# Binding a strand edge: a nanobody against a Frankia molybdopterin oxidoreductase

An exposed β-strand offers a binder backbone hydrogen bonds, but water can supply those too, so recognition also depends on fitting the side chains around it. At this site on a molybdopterin oxidoreductase from Frankia (possibly a single domain of it), a nonpolar run from Ile11 to Phe14 leads into charged Glu15 and Arg17. The binder has to accommodate both kinds of chemistry.

Every structure and binding effect described here is predicted by computation, not measured.

Target: MFTTARFLQGIVAFEGRGLATPFSLGPTFTYVVPDGTTAQPLYFRGGNSTDELICAILQRDSRPMRYFPIGARASVHIPLRVIEDLPPATRVDLYLAAPEGLTGTLVLDVGIVEL

Starting nanobody: DVQLVESGGGLVQPGGSLRLSCAASGRTFSLNFMGWFRQAPGKEREFVVAIFRNGSIVDAVSLEGRFTISRDNAKNTVYLQINSLRPEDTAVYYCASSRGGVIPLLGPNEDDYYWGQGTLVTVSS

Co-folded model of the target and the binder:
Amino acid sequence: MFTTARFLQGIVAFEGRGLATPFSLGPTFTYVVPDGTTAQPLYFRGGNSTDELICAILQRDSRPMRYFPIGARASVHIPLRVIEDLPPATRVDLYLAAPEGLTGTLVLDVGIVEL
Amino acid sequence: DVQLVESGGGLVQPGGSLRLSCAASGRTFSLNFMGWFRQAPGKEREFVVAIFRNGSIVDAVSLEGRFTISRDNAKNTVYLQINSLRPEDTAVYYCASSRGGVIPLLGPNEDDYYWGQGTLVTVSS
């Protein structure tokens, strides 16, 4: 199998807008599946510096696809069981939901393979 | 569709002070922070300081508190007060903001930000 790895990763400071008001993490955490390929998210890894629950959200074409809660002062690594291949031109975005006014550091590393 | 306009740069003597302004216009309701970066001659652009909507501040530790940021939400404007200026502070200062709601802590990615045109600060005797 020939594959190409892609990563949505970074360490960022954030301010929450409310658990019901997720916001985009920006272009570093945006990916569009190239023409002629199928993409599969392989894992989500996230870290939360705060004392509150936060939730990263993987969106597909502007709709939530997966929710990743990250507990207070915790990190998670979630292997993704791929049942959804992502076809060419699919847009993937990472969003964050966090309590309003909460500030902290988020660590993200999302692995994607292109087939 | 956000424009950032800096002002306030110029020539100052060592030990002096300067106040930079950055006004945002356009779809500003989507901005989670505004802040400042700088680029000295021959060096990479570096993060200086930023302020979130709630007033929380993130600054570069190496600046020793000489840089103070404030925000006027009604005017969508941030101010950078630079005190005790040193020749090493000579740089083009850029205002930056982001729709993404986060501040990348490991070097700026130009795609993550709206950028102003920059304002030159020169510190010389």

Numbering is sequential along each chain and follows no antibody scheme. Edits are always in the binder, and each variant is compared with the reference, the best design so far. Initially, the binder's CDR3 pairs with the target strand, CDR2 lies over the target's Ala13 to Glu15, and CDR1 reaches its Arg17.

## Asn54Ser/Asp111Gly

In CDR2, Asn54 packs against the target's Glu15 and hydrogen-bonds to it, while Asp111 in CDR3 grazes the target's Pro27. When Asn54Ser/Asp111Gly is introduced, the complex is predicted to be tighter, and this variant becomes the reference.

Ser54 keeps the hydrogen bond, and the binder's Ser56 adds another to Glu15. Small hydroxyls may suit this carboxylate, though Gly111 could also contribute.

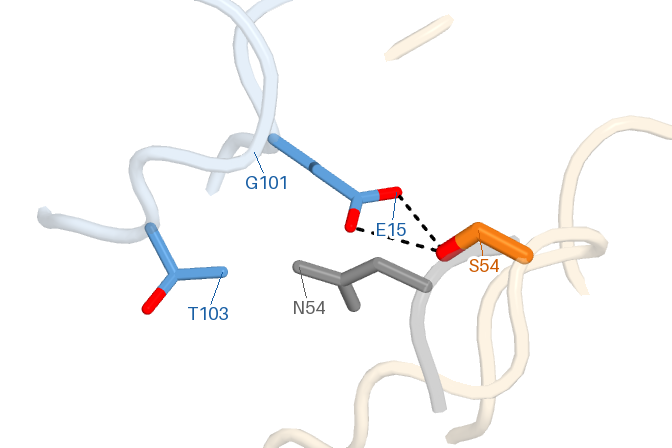
Asn54Ser near the target's Glu15, Gly101 and Thr103, with the old side chain gray, the new one orange and target residues blue. Each close-up shows one of several predicted models, with close polar atoms joined by dashes; the text goes by what most predictions agree on, which may be fewer bonds.

## Ser54Arg/Asn109Arg

Ser54 bonds to the target's Glu15, and Asn109 in CDR3 only brushes its Thr28. What is modeled here is arginine at both positions, and it appears to leave binding about unchanged, so the reference stays.

Arg54 forms a salt bridge with the target's Glu100, while Arg109 finds no lasting partner. An exposed ion pair may barely repay the cost of shedding water.

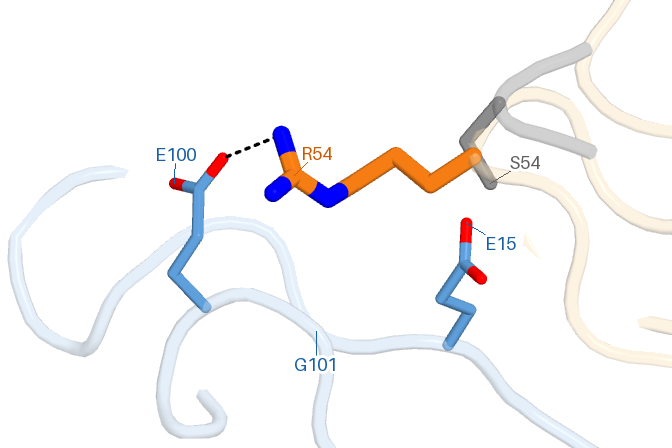
Ser54Arg with the target's Glu15, Glu100 and Gly101.

## Phe52Ile/Leu105Glu

Phe52 in CDR2 rests on the target's Phe14 and Glu15. Leu105 in CDR3 covers the target's Val12 and Ala13 and pairs backbones with its Ile11. Once Phe52Ile/Leu105Glu is considered, binding is expected to fall sharply, and the variant is dropped.

No reliable complex emerges. A carboxylate on a nonpolar patch is a plausible cause, but so is losing the aromatic ring.

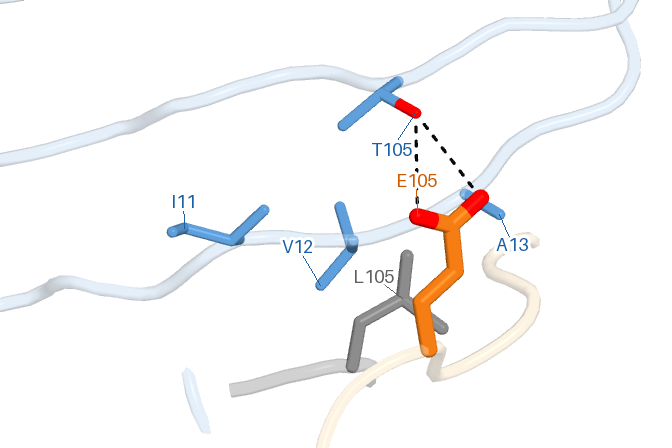
Leu105Glu with the target's Ile11, Val12, Ala13 and Thr105.

## Phe52Arg/Leu106Ile

Phe52 again starts on the target's Phe14 and Glu15, while Leu106 in CDR3 meets its Ile11 through both backbone and side chain. With these edits, the predicted complex is weaker, and neither is kept.

Ile106 preserves leucine's contacts. Arg52 leaves Phe14 and makes no salt bridge with Glu15, and the binder's Arg53 now lies near the target's like-charged Arg17. Position 52 seems the likelier culprit.

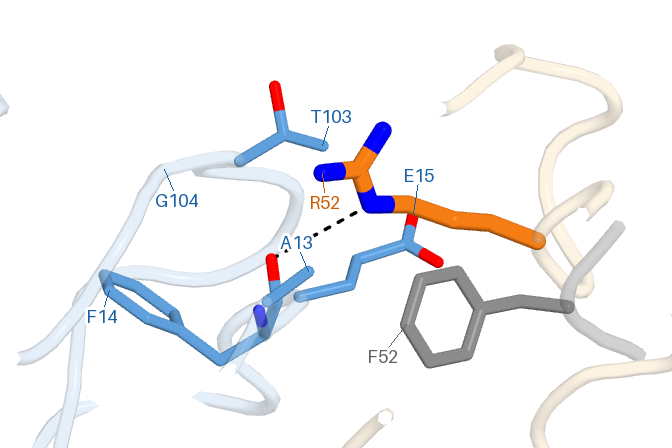
Phe52Arg with the target's Ala13, Phe14, Glu15 and Thr103.

## Asn32Met/Leu105Tyr

Asn32 in CDR1 hydrogen-bonds to the target's Arg17, and Leu105 lies along its Ile11 to Ala13. Modeling methionine and tyrosine here appears to leave binding level, so the reference holds.

Met32 makes no steady contact. Tyr105 still covers Val12 and Ala13 but trades the backbone bond for a hydrogen bond to the target's Thr105. Gains and losses may cancel.

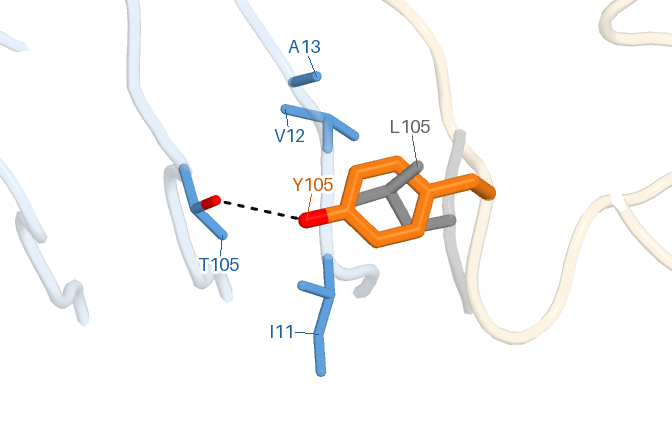
Leu105Tyr with the target's Ile11, Val12, Ala13 and Thr105.

## Asn32Asp/Val58Ala

Asn32 bonds to the target's Arg17, and Val58 in CDR2 sits against its Ala13. For this variant, binding is expected to stay level with the reference, which is retained.

Asp32 makes a salt bridge with Arg17, while Ala58 hardly reaches Ala13. Either these changes offset each other or neither matters much.

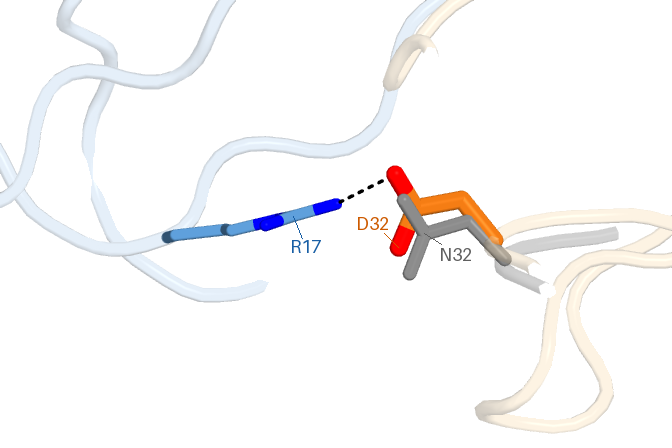
Asn32Asp with the target's Arg17.

## Phe52Leu/Tyr113Gly

Phe52 spans the target's Phe14 and Glu15, whereas Tyr113 in CDR3 has no stable partner on the target. When both are replaced, the predicted complex is about as tight as before, and the edits are set aside.

Leu52 packs against Glu15 alone, and Gly113 stays clear of the target. An aromatic ring at 52 therefore seems dispensable, at least in this pairing.

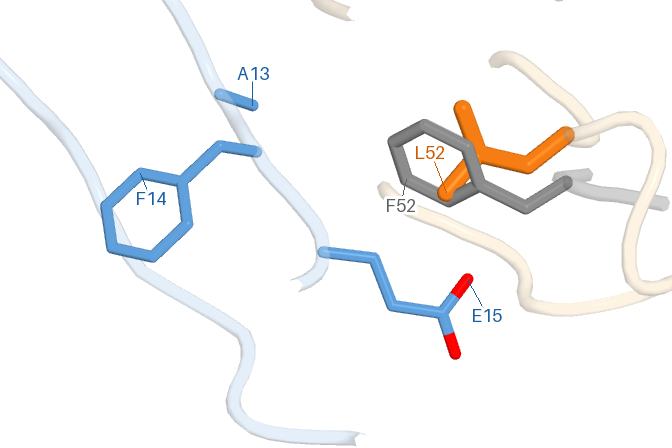
Phe52Leu with the target's Ala13, Phe14 and Glu15.

## Phe52His/Leu105Met

Together, Phe52 and Leu105 cover the target from Val12 to Glu15. What is modeled now is Phe52His/Leu105Met, and it appears to impair binding severely. The reference stands.

The binder has no dependable placement. Histidine is more polar than phenylalanine and methionine more flexible than leucine, so both may loosen the fit, but their effects cannot be separated.

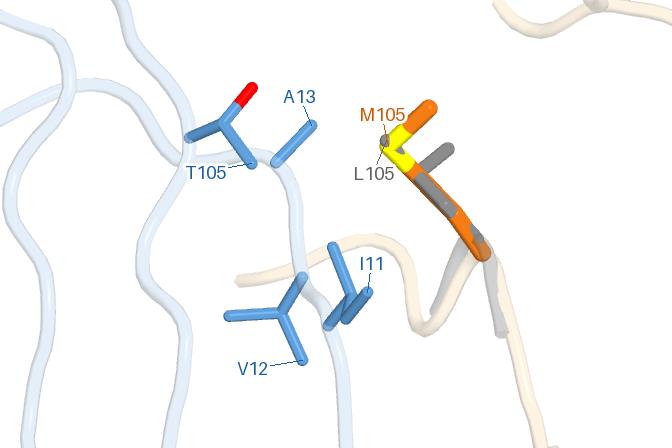
Leu105Met with the target's Ile11, Val12, Ala13 and Thr105.

## Asn32Tyr/Val102Ile

Asn32 bonds to the target's Arg17, and Val102 in CDR3 nestles among its Val12, Phe14 and Leu25. With tyrosine and isoleucine in their places, binding is expected to hold steady, and the reference is unchanged.

Tyr32 packs against Arg17. Ile102 keeps Val12 and Leu25 and exchanges Phe14 for the target's Phe29, suggesting that this hydrophobic cluster accepts an extra carbon without rewarding it.

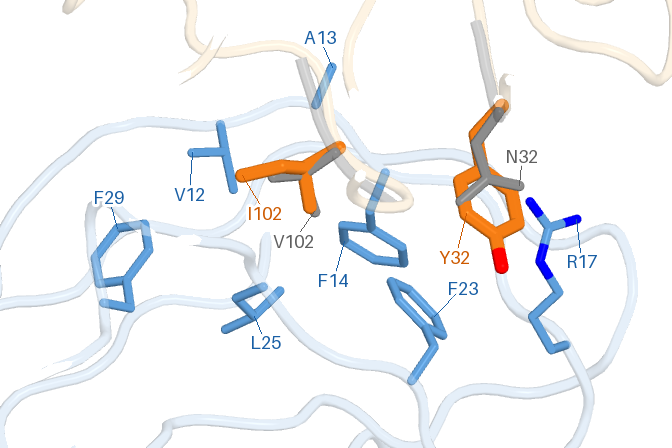
Val102Ile and Asn32Tyr with the target's Val12, Phe14, Arg17, Leu25 and Phe29.

## Phe52Tyr/Val58Leu

In CDR2, Phe52 touches the target's Phe14 and Glu15, and Val58 its Ala13. When both are enlarged, the complex is predicted to be little different, so neither edit is carried forward.

Tyr52 extends to the target's Thr103, but Leu58 largely leaves Ala13 and the binder's Ser56 loses its bond to Glu15. The added bulk seems only to redistribute contacts.

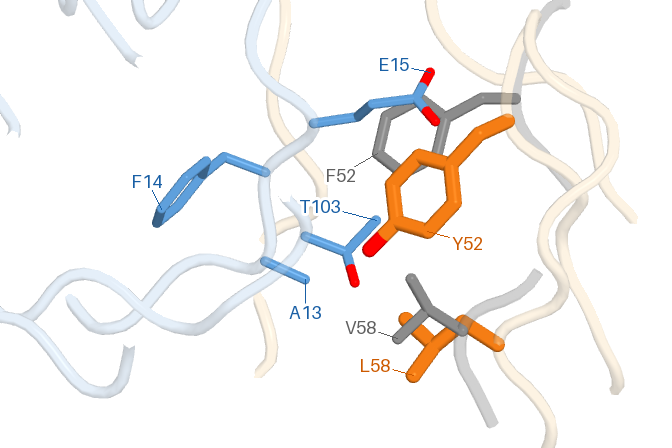
Phe52Tyr and Val58Leu with the target's Ala13, Phe14, Glu15 and Thr103.

## Phe52Tyr/Ser54Asn

Phe52 and Ser54 both meet the target's Glu15, the first by packing and the second by a hydrogen bond. Modeled together, these edits appear to weaken binding and are discarded.

Tyr52 packs broadly, but neither Asn54 nor the binder's Ser56 hydrogen-bonds to Glu15. Since Tyr52 was tolerated alongside Ser54, this combination may be disturbing the polar contacts around the carboxylate.

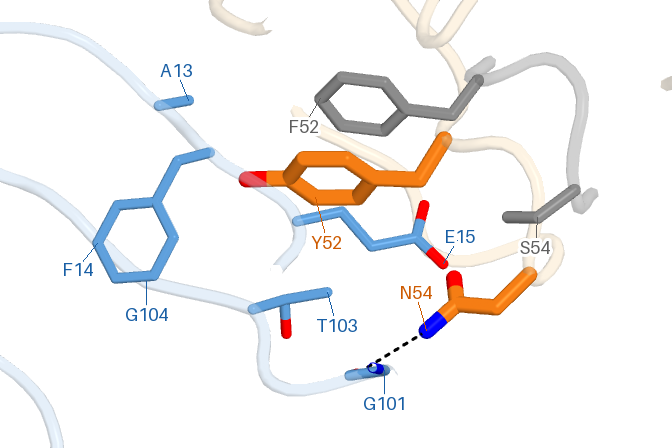
Phe52Tyr and Ser54Asn with the target's Ala13, Phe14, Glu15, Gly101 and Thr103.

## Ser54Thr/Leu105Phe

Ser54 bonds to the target's Glu15, while Leu105 covers its Val12 and Ala13. Once Ser54Thr/Leu105Phe is considered, binding is expected to decrease, and the reference remains.

Thr54 retains the hydrogen bond. Phe105 keeps the backbone pairing but shifts from Val12 toward the target's Ile11 and Thr105. Leaving Val12 may be costly, although the contacts do not settle the cause.

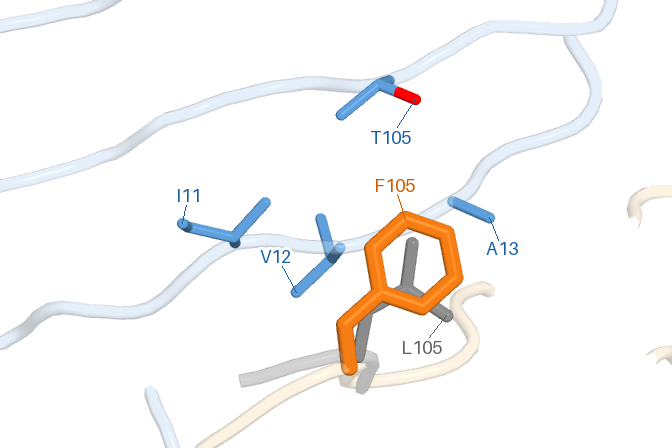
Leu105Phe with the target's Ile11, Val12, Ala13 and Thr105.

## Ile103Leu/Pro104Ala

In CDR3, Ile103 pairs backbones with the target's Ala13, and Pro104 skims its Ile11 and Val12. With these edits, the predicted complex is about equally tight, and they are not adopted.

Leu103 keeps the pairing and packs against Ala13, while Ala104 remains peripheral. A backbone bond can plausibly survive such a conservative swap of side chains.

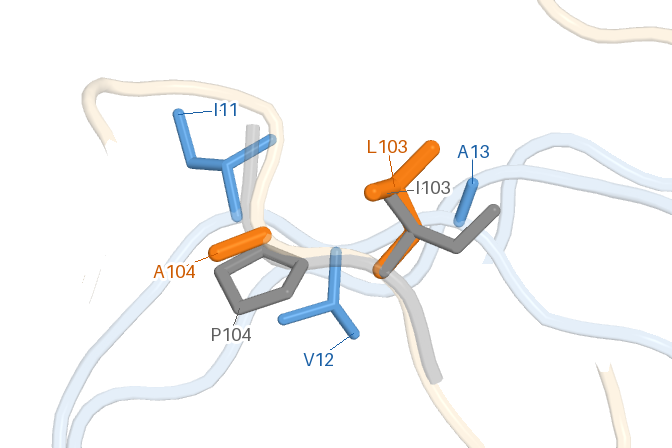
Ile103Leu and Pro104Ala with the target's Ile11, Val12 and Ala13.

## Gly100Ile/Leu106Ile

Gly100 in CDR3 makes no steady target contact, and Leu106 pairs with and packs against the target's Ile11. What is modeled is isoleucine at both positions, and it appears to enhance binding greatly. This becomes the reference.

Ile100 reaches the target's Gly26 and Pro27, and the binder's Ile103 and Leu105 gain packing along the strand. Ile106 repeats leucine's contacts. New nonpolar surface and a stiffer loop from Ile100 are likely reasons, though neither edit is tested alone.

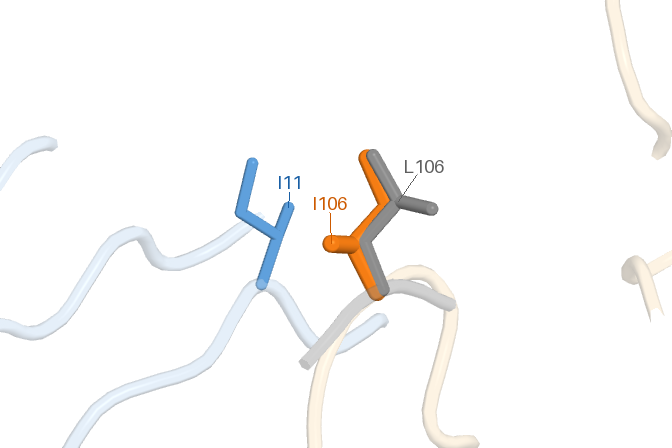
Leu106Ile with the target's Ile11.

## Ser56Ala/Leu105Lys

Ser56 in CDR2 hydrogen-bonds to the target's Glu15, and Leu105 now packs along its Ile11, Val12 and Ala13. For this variant, binding is expected to drop below the reference, which is kept.

Ala56 lacks the hydroxyl for that bond. Lys105 preserves leucine's contacts but brings charge to a nonpolar patch, and the binder's Asp112 loses its bonds to the target's Thr28. Any of these could contribute.

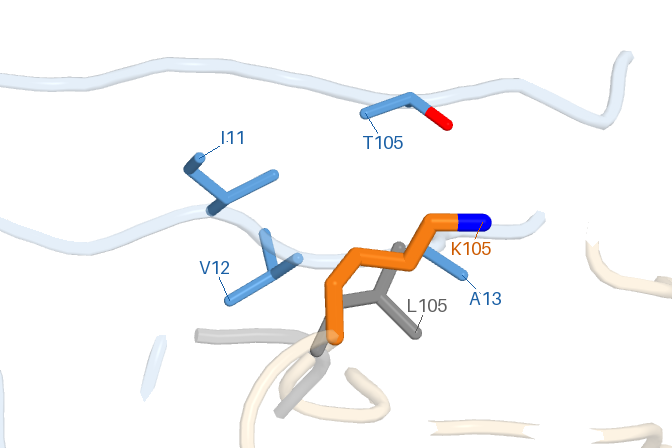
Leu105Lys with the target's Ile11, Val12, Ala13 and Thr105.

## Asn109Thr/Asp112Asn

Asn109 grazes the target's Thr28. Asp112, also in CDR3, packs against the target's Pro27 and hydrogen-bonds to Thr28, including its backbone. When both are edited, the complex is predicted to be weaker, and the variant is dropped.

Thr109 has no steady partner, and Asn112 barely reaches Pro27. The carboxylate, a stronger hydrogen-bond acceptor than an amide, probably helps secure this end of the loop.

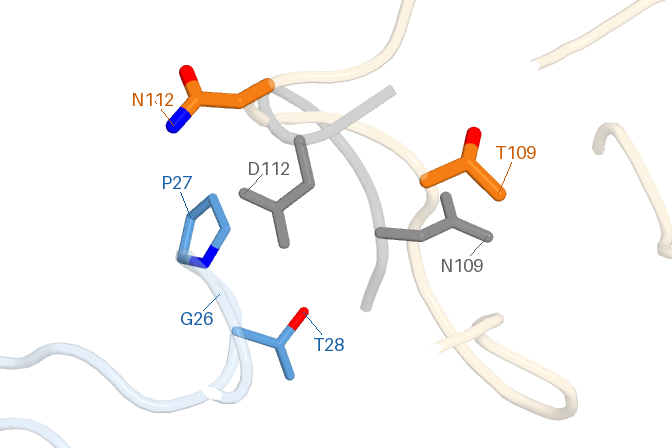
Asp112Asn and Asn109Thr with the target's Gly26, Pro27 and Thr28.

## Ser54Arg/Ile103Thr

Ser54 bonds to the target's Glu15, while Ile103 packs against its Ala13 and pairs with that backbone. Modeling Ser54Arg/Ile103Thr appears to impair binding drastically, so the reference stays.

No trustworthy complex is obtained. Arg54 was tolerated in an earlier background, which casts suspicion on Thr103, a smaller and more polar residue in the middle of the paired strand.

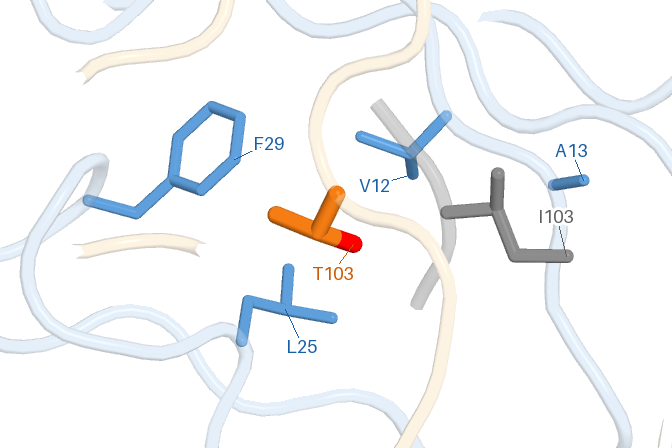
Ile103Thr, laid onto the reference's pose, with the target's Val12, Ala13, Leu25 and Phe29.

## Ser54Asn/Gly101Pro

Ser54 bonds to the target's Glu15, and the binder's Gly101 in CDR3 lies loosely beside target residues including Glu15, Arg17 and Phe23. Once Ser54Asn/Gly101Pro is considered, binding is expected to increase, and this becomes the reference.

Pro101 packs against those residues and gains a backbone bond to Glu15, extending the strand pairing. Asn54 bonds to Glu15 and the backbone of the target's Gly101, while the binder's Ile100 leaves the target's Gly26 and Pro27. Proline may fix the loop in a suitable shape, though Asn54 could share the credit.

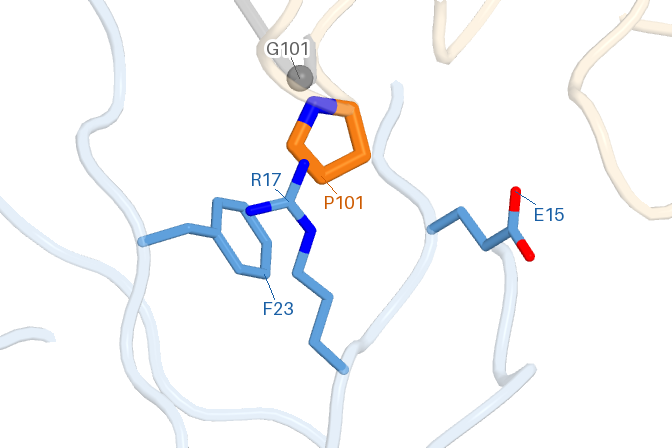
Gly101Pro with the target's Glu15, Arg17 and Phe23.

## What this target wants from a binder

That last variant is the best overall and is predicted to bind far better than the start. It carries Gly100Ile, Gly101Pro, Leu106Ile and Asp111Gly, with position 54 restored to asparagine.

Final nanobody: DVQLVESGGGLVQPGGSLRLSCAASGRTFSLNFMGWFRQAPGKEREFVVAIFRNGSIVDAVSLEGRFTISRDNAKNTVYLQINSLRPEDTAVYYCASSRIPVIPLIGPNEGDYYWGQGTLVTVSS

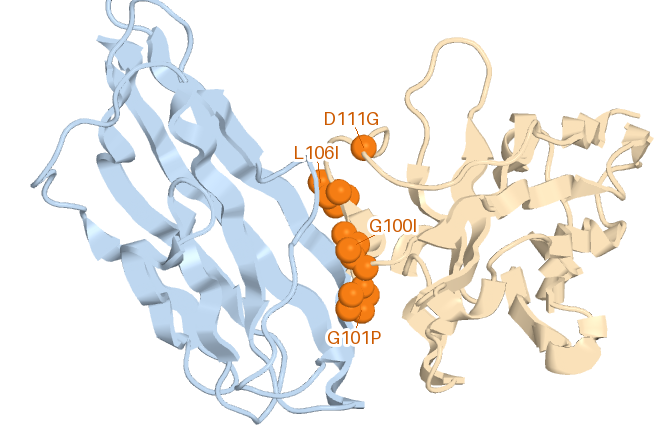
The final complex, with the target pale blue, the binder pale orange and side chains that differ from the start as orange spheres.

The predictions favor a CDR3 whose backbone pairs with the target strand: binder positions 105 and 106 with Ile11, 103 with Ala13, and 101 with Glu15. They favor nonpolar side chains along this stretch, namely valine or isoleucine at 102, isoleucine or leucine at 103 and 106, and leucine at 105. Both later gains include replacing a glycine, with Ile100 and then Pro101, which suggests value in a less flexible loop.

Around this core, the models favor Phe52 over the target's Phe14 and Glu15, a small hydrogen-bonding residue at 54 facing Glu15, and Asp112 beside the target's Pro27 and Thr28. Position 32 is permissive, and new salt bridges at the rim bring no evident gain.

The predictions argue against charge at 52 or 105, threonine at 103, and changing 52 and 105 together. Since all edits come in pairs, these cautions apply most firmly to the combinations modeled.